# Fitting a minibinder to a bacterial cupin

The binder covers a surface of a bacterial cupin where strands meet proline-rich loops. Proline rings and aliphatic side chains offer nonpolar packing, while charged residues and exposed backbone offer hydrogen bonds.

Target sequence: MFDLQDKNFNTPDEQHKPGRGTVDVVKLGGFVLRRLTFQPGWRWSEDVKPTGKTETCQIPHLNIHLAGRLGVRMEDGTEKEYGQGDISLIPPGHDAWVVGNGPVVIIEQTPQSEQK

Starting binder, 83 residues: NEEEEEEIRFLRFNLRMYLKSLNGIDRAIRKGAEASEEAIRRLRRLIRIARRFLANDVSAERLRRAIGQASEFAYEPQYLHYQ

Co-folded model of the target and the binder:
Amino acid sequence: MFDLQDKNFNTPDEQHKPGRGTVDVVKLGGFVLRRLTFQPGWRWSEDVKPTGKTETCQIPHLNIHLAGRLGVRMEDGTEKEYGQGDISLIPPGHDAWVVGNGPVVIIEQTPQSEQK
Amino acid sequence: NEEEEEEIRFLRFNLRMYLKSLNGIDRAIRKGAEASEEAIRRLRRLIRIARRFLANDVSAERLRRAIGQASEFAYEPQYLHYQ
């Protein structure tokens, strides 16, 4: 059980700007929450992928899709597109990109260590 | 009790997902991705811990810690790239 807590994505704990994207990070109650805003043309393999590291994103995602359309391709060739109102659970081993001319806005949650 | 059992099932699902993530990173390293000797040792320890915890009955606290450490490890390369 936790005490009543709150955060605001407009005053994030961290902010990152990978290429054509903005990532607002808040940490709350054993969770890490991110608001991802990706501009048209954004692709993980172009804007985020670390040089010399993995070829695909190895982070599992629980995403709430708020705006725009996001394409996802898994290593096995499976492709999906997600839009406003979708909730997706994306396994490790994927690439992703903005579909169309509108920005993508996604909320993502991941666990964090509770060490202080 | 029933509440603890439900929490443990949820945490075990999440640990399985992060074990898959760690294995994907390990595969990339075996294929030539750059990693320090220390990062490789930490990665493989986290994999061993995750496999052990999934094979046994362990506390929710231990599951949460393993999940969090795996999540933090998986995000480290992307953090460095962002900066």
């Amino acid at each position: 059980m936790f005490d009543l807590q709150d955060k605001n994505f407009n005053t994030p704990d961290e902010q990152h700007k990978p290429g054509r994207g903005t990532v607002d990070v808040v940490k709350l109650g054993g969770f890490v929450l991110r608001r991802l805003t990706f501009q048209p043309g954004w692709r993980w393999s172009e804007d985020v992928k670390p040089t010399g590291k993995t070829e695909t994103c190895q982070i599992p995602h629980l995403n709430i899709h708020l705006a725009g359309r996001l394409g996802v391709r898994m290593e096995d060739g499976t492709e999906k597109e997600y839009g406003q109102g979708d909730i997706s659970l994306i396994p490790p081993g994927h690439d992703a990109w903005v579909v169309g001319n509108g920005p993508v806005v996604i909320i993502e949650q991941t666990p964090q260590s509770e060490q202080k | 009790n029933e509440e603890e059992e439900e929490e443990i099932r949820f945490l075990r699902f999440n640990l399985r997902m992060y074990l898959k993530s760690l294995n994907g990173i390990d595969r990339a390293i075996r294929k030539g991705a750059e990693a320090s000797e220390e990062a490789i040792r930490r990665l493989r320890r986290l994999i061993r811990i995750a496999r052990r915890f999934l094979a046994n009955d362990v506390s929710a606290e231990r599951l949460r810690r393993a999940i969090g450490q795996a999540s933090e490890f998986a995000y480290e390369p992307q953090y460095l790239h962002y900066q």

The binder meets this surface mainly through helices 1 and 3. All structures here are predictions, and every binding outcome is computed from their interfaces rather than measured. Each trial makes substitutions in the parent sequence, the best binder so far.

## Trial 1: arginine 64 to isoleucine, glutamate 72 to histidine

This variant is a poorer predicted binder. In the parent's helix 3, Glu72 hydrogen-bonds to the backbone of target Ser113, while Arg64 has no lasting contact. Losing that bond may matter, but the variant cannot be placed reliably on the target.

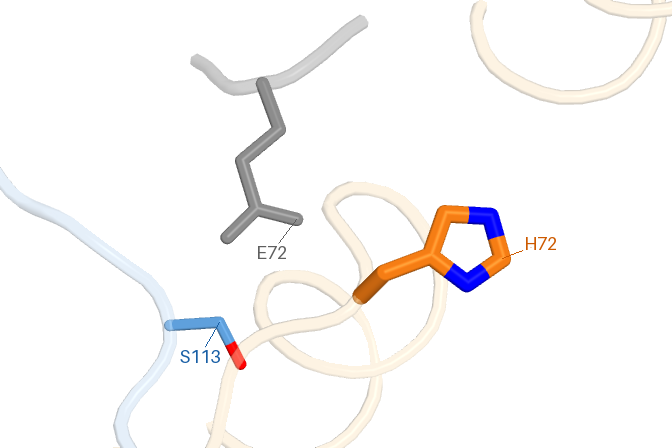
Glutamate 72 (gray) to histidine (orange), overlaid on the parent's pose beside target Ser113 (blue). In every panel, a dashed line is a polar contact in that particular model; the text follows the consensus of the predictions, so the two can differ.

## Trial 2: alanine 28 to histidine, alanine 74 to threonine

Predicted affinity is lower. Binder Ala28, in helix 1, rests against target Thr54, and Ala74, in helix 3, grazes target Ile59. Larger side chains may crowd these spots, though their arrangement is uncertain.

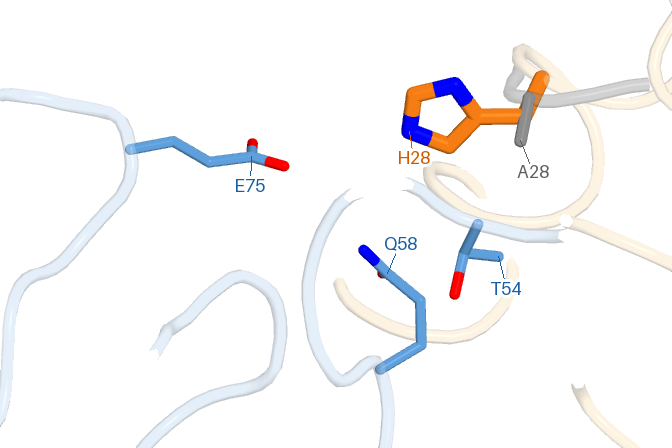
Alanine 28 to histidine, overlaid on the parent's pose near target Thr54 and Gln58.

## Trial 3: serine 21 to phenylalanine, arginine 64 to isoleucine

The pair is predicted to be damaging. Binder Ser21 hydrogen-bonds to the backbone of target Gln58 and touches Pro92. Phenylalanine removes the hydroxyl and adds bulk, a plausible cost, but no dependable complex emerges and Ile64 may contribute.

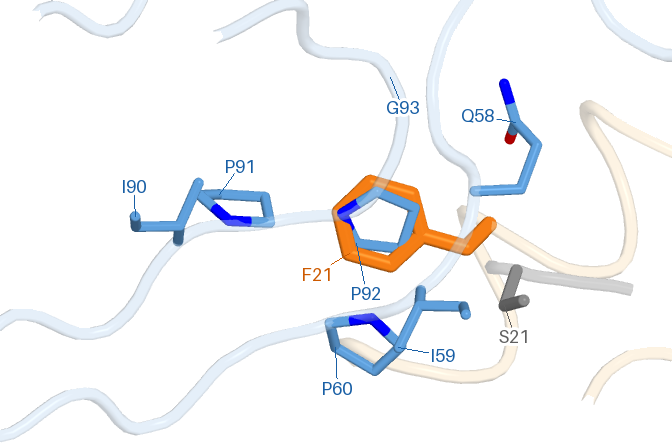
Serine 21 to phenylalanine, overlaid on the parent's pose near target Gln58, Pro60 and Pro92.

## Trial 4: methionine 17 to phenylalanine, isoleucine 25 to serine

These helix 1 substitutions are predicted to destabilize the complex. Binder Met17 lies against target Pro60 and Pro91, and binder Ile25 against target Gln58. The new geometry is unresolved; a rigid ring may fit less easily than methionine, and serine offers less packing surface.

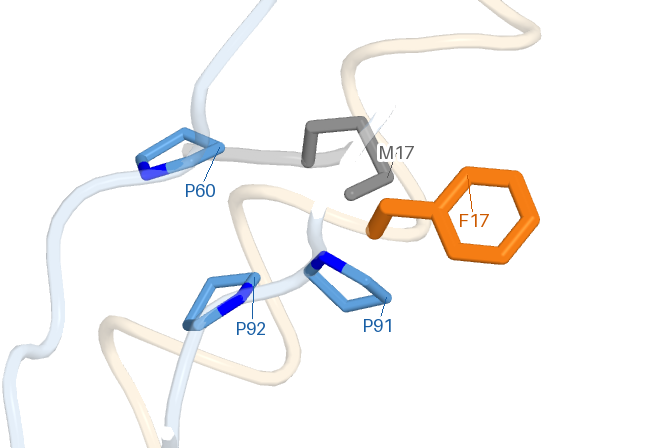
Methionine 17 to phenylalanine, overlaid on the parent's pose near target Pro60, Pro91 and Pro92.

## Trial 5: methionine 17 to leucine, proline 77 to phenylalanine

The result is a better predicted binder and becomes the parent sequence. Leu17 keeps target Pro60 and exchanges Pro91 for Pro92. Phe77 leans on target Lys53, which proline only brushed. Nearby, binder Gln78 gains contacts with target Cys57 and Gln58, although binder Glu72 loses its backbone bond. Replacing proline may also steady helix 3, but neither substitution is tested alone.

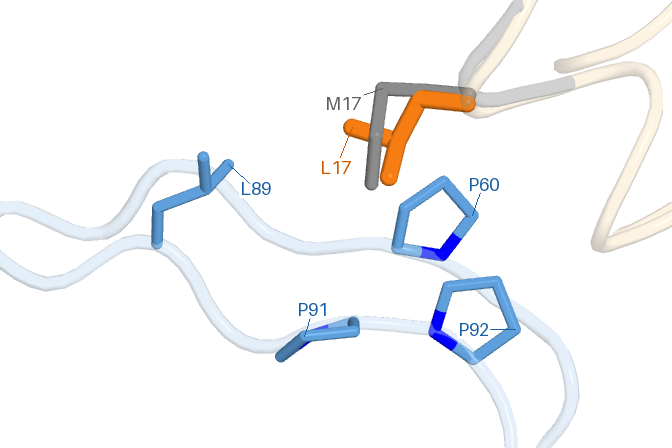
Methionine 17 to leucine, with target Pro60, Leu89, Pro91 and Pro92.

## Trial 6: lysine 20 to histidine, serine 21 to arginine, arginine 64 to tyrosine

Predicted affinity is much lower. The parent's Lys20 and Ser21 both touch target Pro92, while its Arg64 skims target Pro111. Arginine may be too long for serine's place beside the target backbone, although the variant has no trustworthy placement to show this.

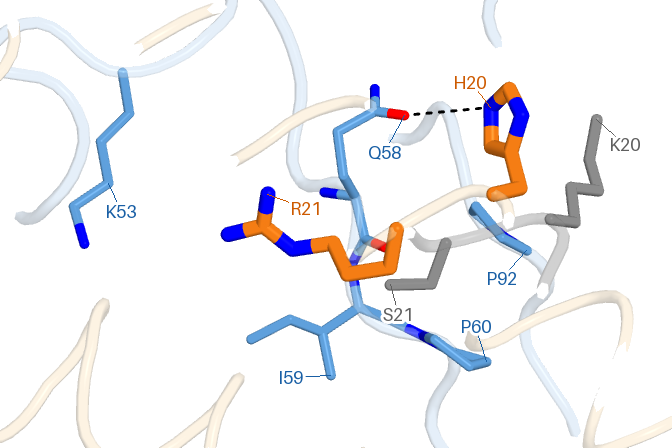
Serine 21 to arginine and lysine 20 to histidine, near target Gln58 and Pro92.

## Trial 7: glutamate 34 to proline, serine 71 to asparagine, glutamine 78 to alanine

Together these are predicted to be advantageous, and all are carried forward. In a binder loop, Pro34 packs against target Lys53, replacing backbone hydrogen bonds to Gly52 and Lys53. Asn71 retains serine's contact with target Thr110 and adds hydrogen bonds to it and Arg34. Ala78 gives up glutamine's packing along target Cys57 to Ile59 and its backbone bond, so a design can improve while shedding contacts.

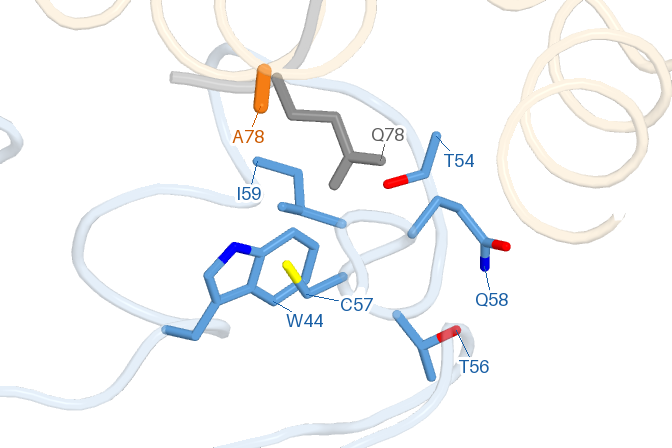
Glutamine 78 to alanine, with target Cys57, Gln58 and Ile59.

## Trial 8: glutamine 69 to glutamate, alanine 78 to valine

This combination gives a poorer predicted binder. Glu69 still touches target Ser113 but brings a negative charge near Glu114. Val78 packs against target Trp44 and Ile59, where alanine makes only glancing contacts. Repulsion, or valine's weaker preference for helices, may outweigh the added packing.

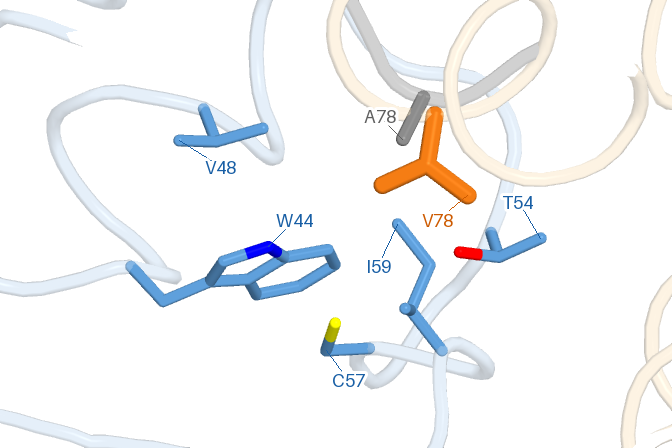
Alanine 78 to valine, with target Trp44 and Ile59.

## Trial 9: asparagine 71 to histidine, glutamate 72 to alanine, alanine 74 to aspartate

The set is predicted to destabilize the complex severely, leaving its geometry uncertain. It replaces two hydrogen-bonding side chains: Asn71, partnered with target Arg34 and Thr110, and Glu72, partnered with target Ser113. Aspartate may also put a charge unfavorably close to the target's nonpolar Ile59.

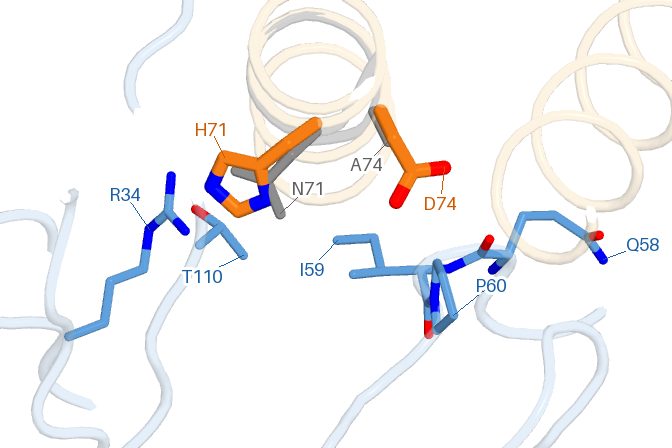
Asparagine 71 to histidine and alanine 74 to aspartate, overlaid on the parent's pose near target Arg34, Ile59 and Thr110.

## Trial 10: glutamate 72 to serine, histidine 81 to serine

A far poorer predicted binder results, without a reliable bound structure. Serine may be too short to reproduce Glu72's hydrogen bond to target Ser113. Binder His81, in a loop, only grazes target Thr51, so contacts hardly explain so large a loss.

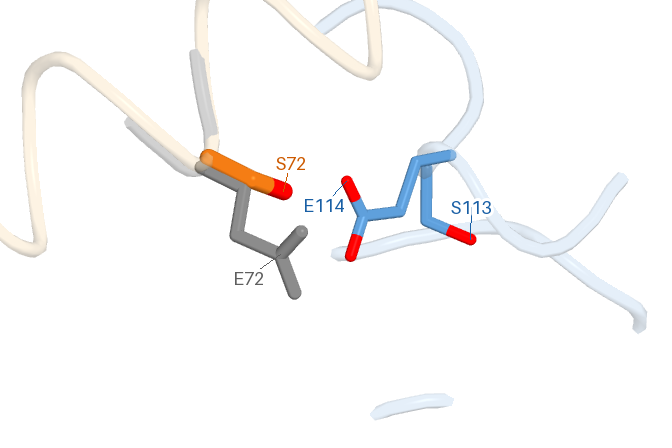
Glutamate 72 to serine, with target Ser113 and Glu114.

## Trial 11: leucine 17 to tryptophan, tyrosine 82 to aspartate

Here predicted affinity is lower. Trp17 keeps leucine's contacts with target Pro60 and Leu89 and spreads over Ile90, Pro91 and Pro92. However, binder Phe13 loses target Leu89, and Asp82 lacks tyrosine's light touch on target Thr51. The large ring may gain surface at a neighbor's expense.

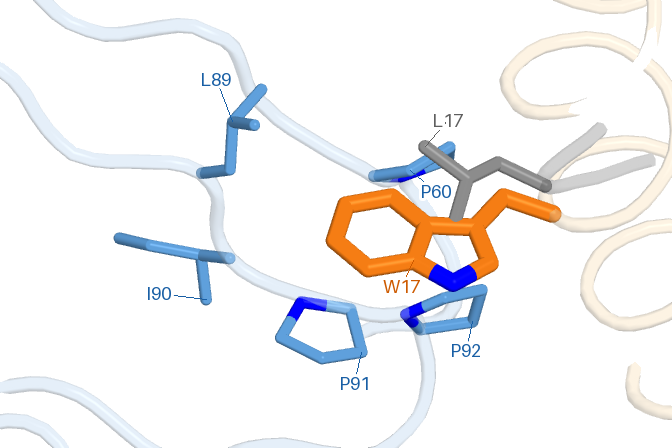
Leucine 17 to tryptophan, with target Pro60 and Leu89 through Pro92.

## Trial 12: leucine 17 to valine, phenylalanine 77 to methionine

These substitutions are predicted to be highly damaging. Valine, shorter than leucine, may fail to reach target Pro60 and Leu89, while methionine removes a ring that lightly touches target Gly52 and Thr54 in this parent. The new contacts cannot be established, but hydrophobicity alone seems insufficient.

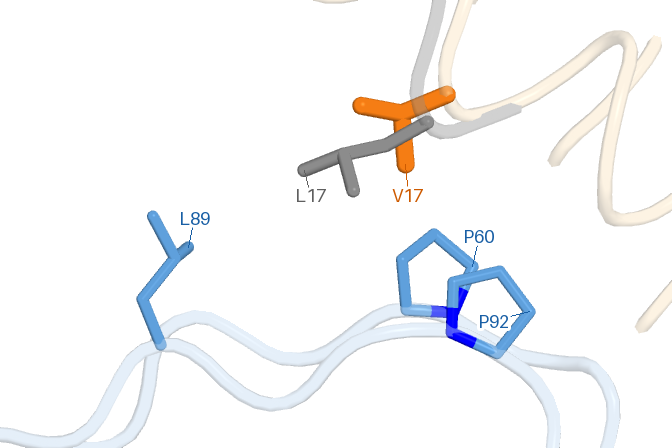
Leucine 17 to valine, with target Pro60, Leu89 and Pro92.

## Trial 13: leucine 17 to methionine, asparagine 71 to serine, alanine 78 to glutamine

Restoring these starting residues makes a poorer predicted binder. Met17 holds target Pro60 but not Leu89, and Ser71 lacks asparagine's hydrogen bonds. Gln78 bonds to target Thr54 and the Gln58 backbone, while binder Ser21 loses target Pro92. The new polar contacts apparently do not compensate.

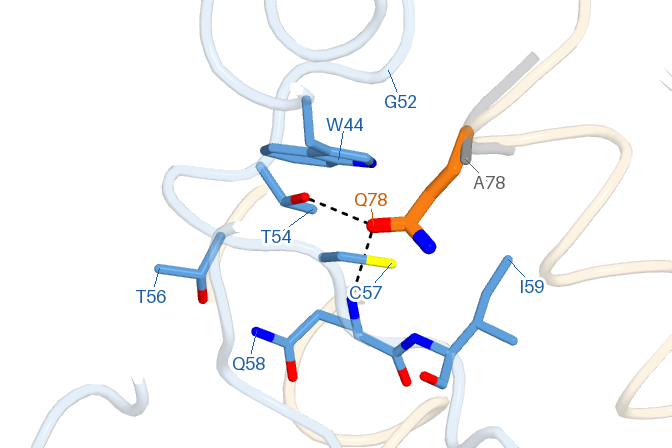
Alanine 78 to glutamine, with target Thr54, Cys57, Gln58 and Ile59.

## Trial 14: glycine 24 to tyrosine, tyrosine 75 to leucine, tyrosine 79 to isoleucine

Predicted affinity falls sharply, and the binder's placement becomes unreliable. In the parent, Tyr75 lies against target Arg34 and Ile59 and hydrogen-bonds to Glu108; binder Tyr79 covers target Pro18, Val48 and Ile59. The aliphatic replacements lack both ring and hydroxyl, and tyrosine at 24 may crowd target Gln58.

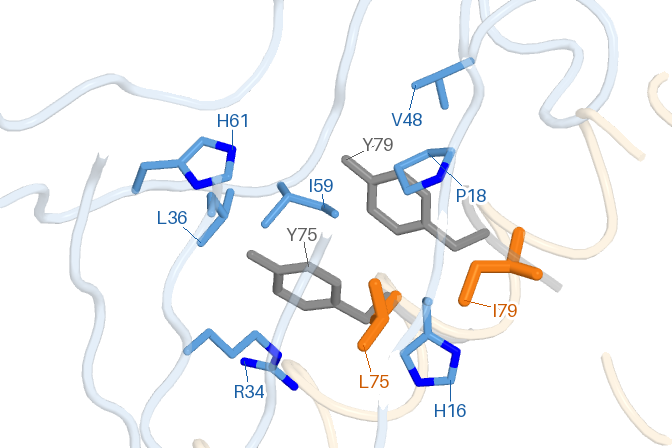
Tyrosine 75 to leucine and tyrosine 79 to isoleucine, overlaid on the parent's pose near target Pro18, Arg34 and Ile59.

## Trial 15: serine 21 to threonine, alanine 78 to histidine

The two are predicted to destabilize the complex. Thr21 preserves the bond to the target's Gln58 backbone but loses Pro60 and Pro92. His78 reaches much further than alanine, touching target Trp44 and bonding to the Gly52 and Gln58 backbones. Lost proline packing or the cost of burying histidine could offset those gains.

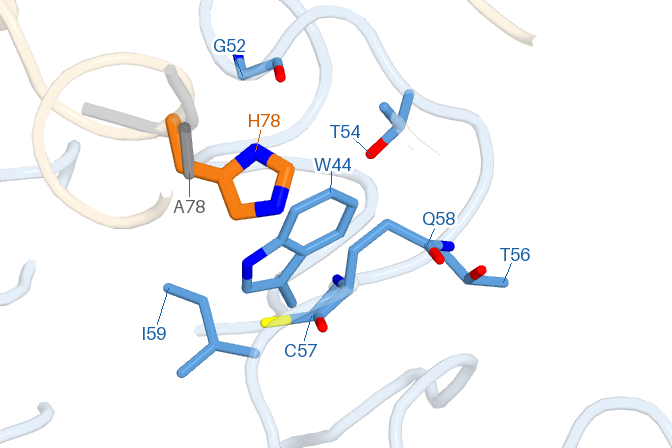
Alanine 78 to histidine, with target Trp44, Gly52 and Gln58.

## Trial 16: serine 21 to glycine, arginine 65 to aspartate

Predicted affinity is higher, and both substitutions enter the parent sequence. Gly21 surrenders serine's hydrogen bond and only brushes target Gln58 and Pro92. Whereas Arg65 skimmed target Ser113, Asp65 touches target Glu114 and bonds to its backbone, despite their like charges. Either that bond or extra room beside helix 1 could account for the gain.

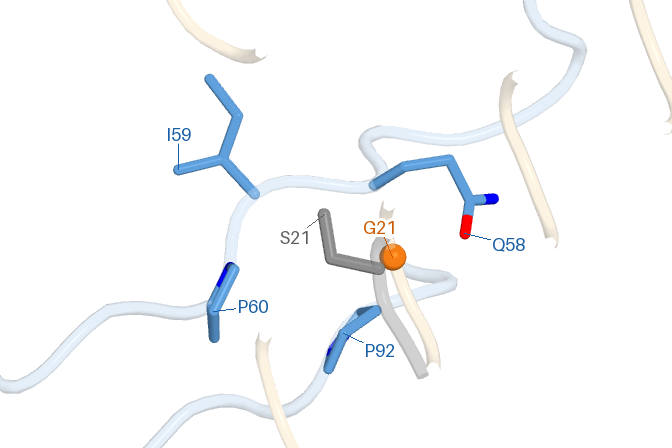
Serine 21 to glycine, with target Gln58, Pro60 and Pro92.

## Trial 17: alanine 28 to glutamine, asparagine 71 to tyrosine

This variant is a much poorer predicted binder. Gln28 keeps target Thr54 and adds Glu55. Tyr71 retains the bond to target Arg34 and gains one to Glu108, while binder Tyr75 switches its bond from Glu108 to target His16. The two tyrosines may be competing for one partner.

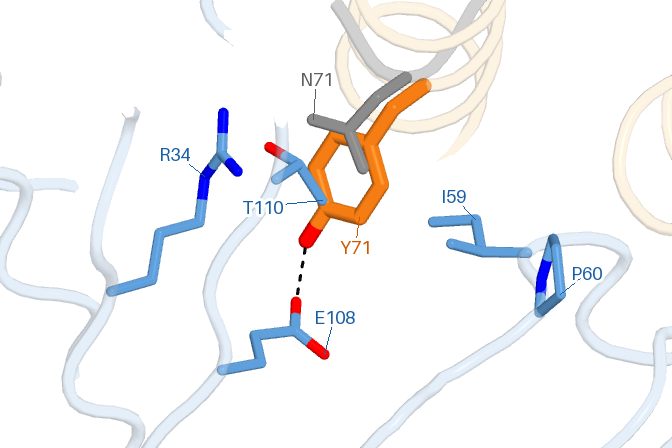
Asparagine 71 to tyrosine, with target Arg34, Glu108 and Thr110.

## Trial 18: glycine 24 to aspartate, phenylalanine 77 to asparagine, tyrosine 79 to isoleucine

The combination is predicted to be strongly damaging. Asp24 meets target Gln58 more fully than glycine, but Asn77 retains little of phenylalanine's contact with target Lys53. Ile79 touches target His16 and Pro18, abandoning Val48 and Ile59. Lost aromatic packing is a plausible cause.

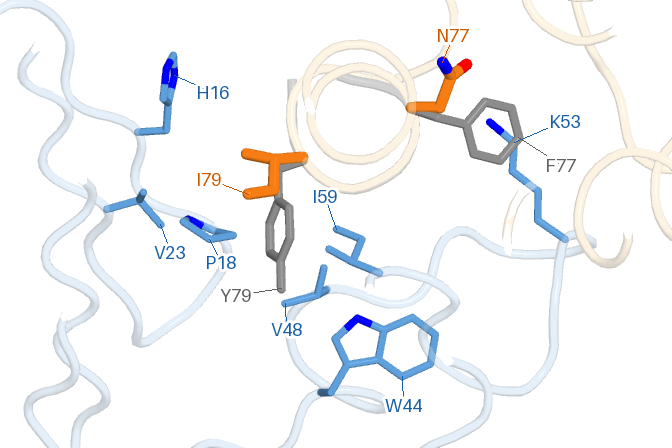
Tyrosine 79 to isoleucine and phenylalanine 77 to asparagine, near target Pro18, Val48, Lys53 and Ile59.

## Trial 19: glutamate 6 to arginine, proline 34 to glutamate, asparagine 71 to serine

These substitutions are predicted to be tolerated, with essentially no change, and the parent sequence stays. Binder position 6 makes no lasting contact either way. Glu34 loses proline's packing and backbone bond with target Lys53, and Ser71 keeps target Thr110 but loses Arg34. Those interactions appear dispensable here.

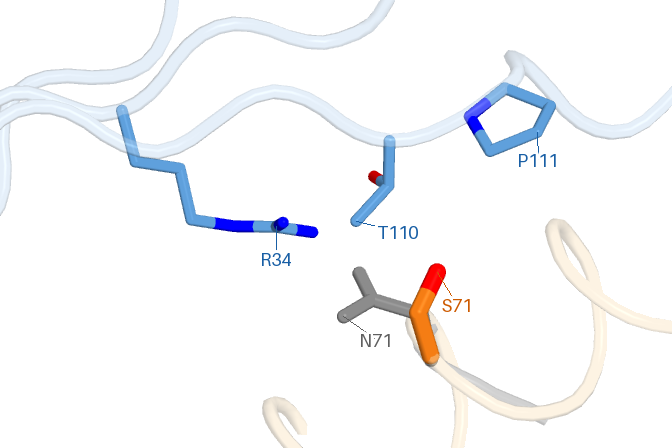
Asparagine 71 to serine, with target Arg34, Thr110 and Pro111.

## What this surface asks of a binder

The best design comes from trial 16 and is a far better predicted binder than the start, with a confidently modelled interface. It carries Leu17, Gly21, Pro34, Asp65, Asn71, Phe77 and Ala78.

Final sequence: NEEEEEEIRFLRFNLRLYLKGLNGIDRAIRKGAPASEEAIRRLRRLIRIARRFLANDVSAERLRDAIGQANEFAYEFAYLHYQ

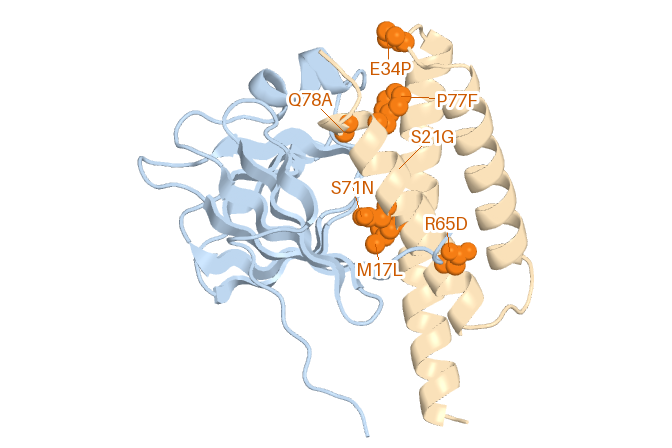
The final complex, with the target pale blue, the binder pale orange and side chains that differ from the start as orange spheres.

Because the substitutions come in groups, preferences at single positions are inferences. On helix 1, the predictions favor leucine at 17 against target Pro60, Leu89 and Pro91, with small residues at 21, 24 and 28 beside the target's loops.

On helix 3, they favor an aromatic group: Tyr75 reaching target Arg34, Ile59 and Glu108, Phe77 against target Lys53, and Tyr79 over target Pro18, Val48 and Ile59. Alanine suits binder position 78, and a compact polar residue, asparagine or serine, suits 71. Binder Asp65 and Glu72 supply hydrogen bonds to target Glu114 and Ser113, respectively.

The predictions disfavor designs that put rings at 17 or 71, enlarge the small positions, replace Glu72 or strip away the helix 3 aromatics. Extra contacts alone do not ensure higher predicted affinity, especially when a neighboring residue loses its own.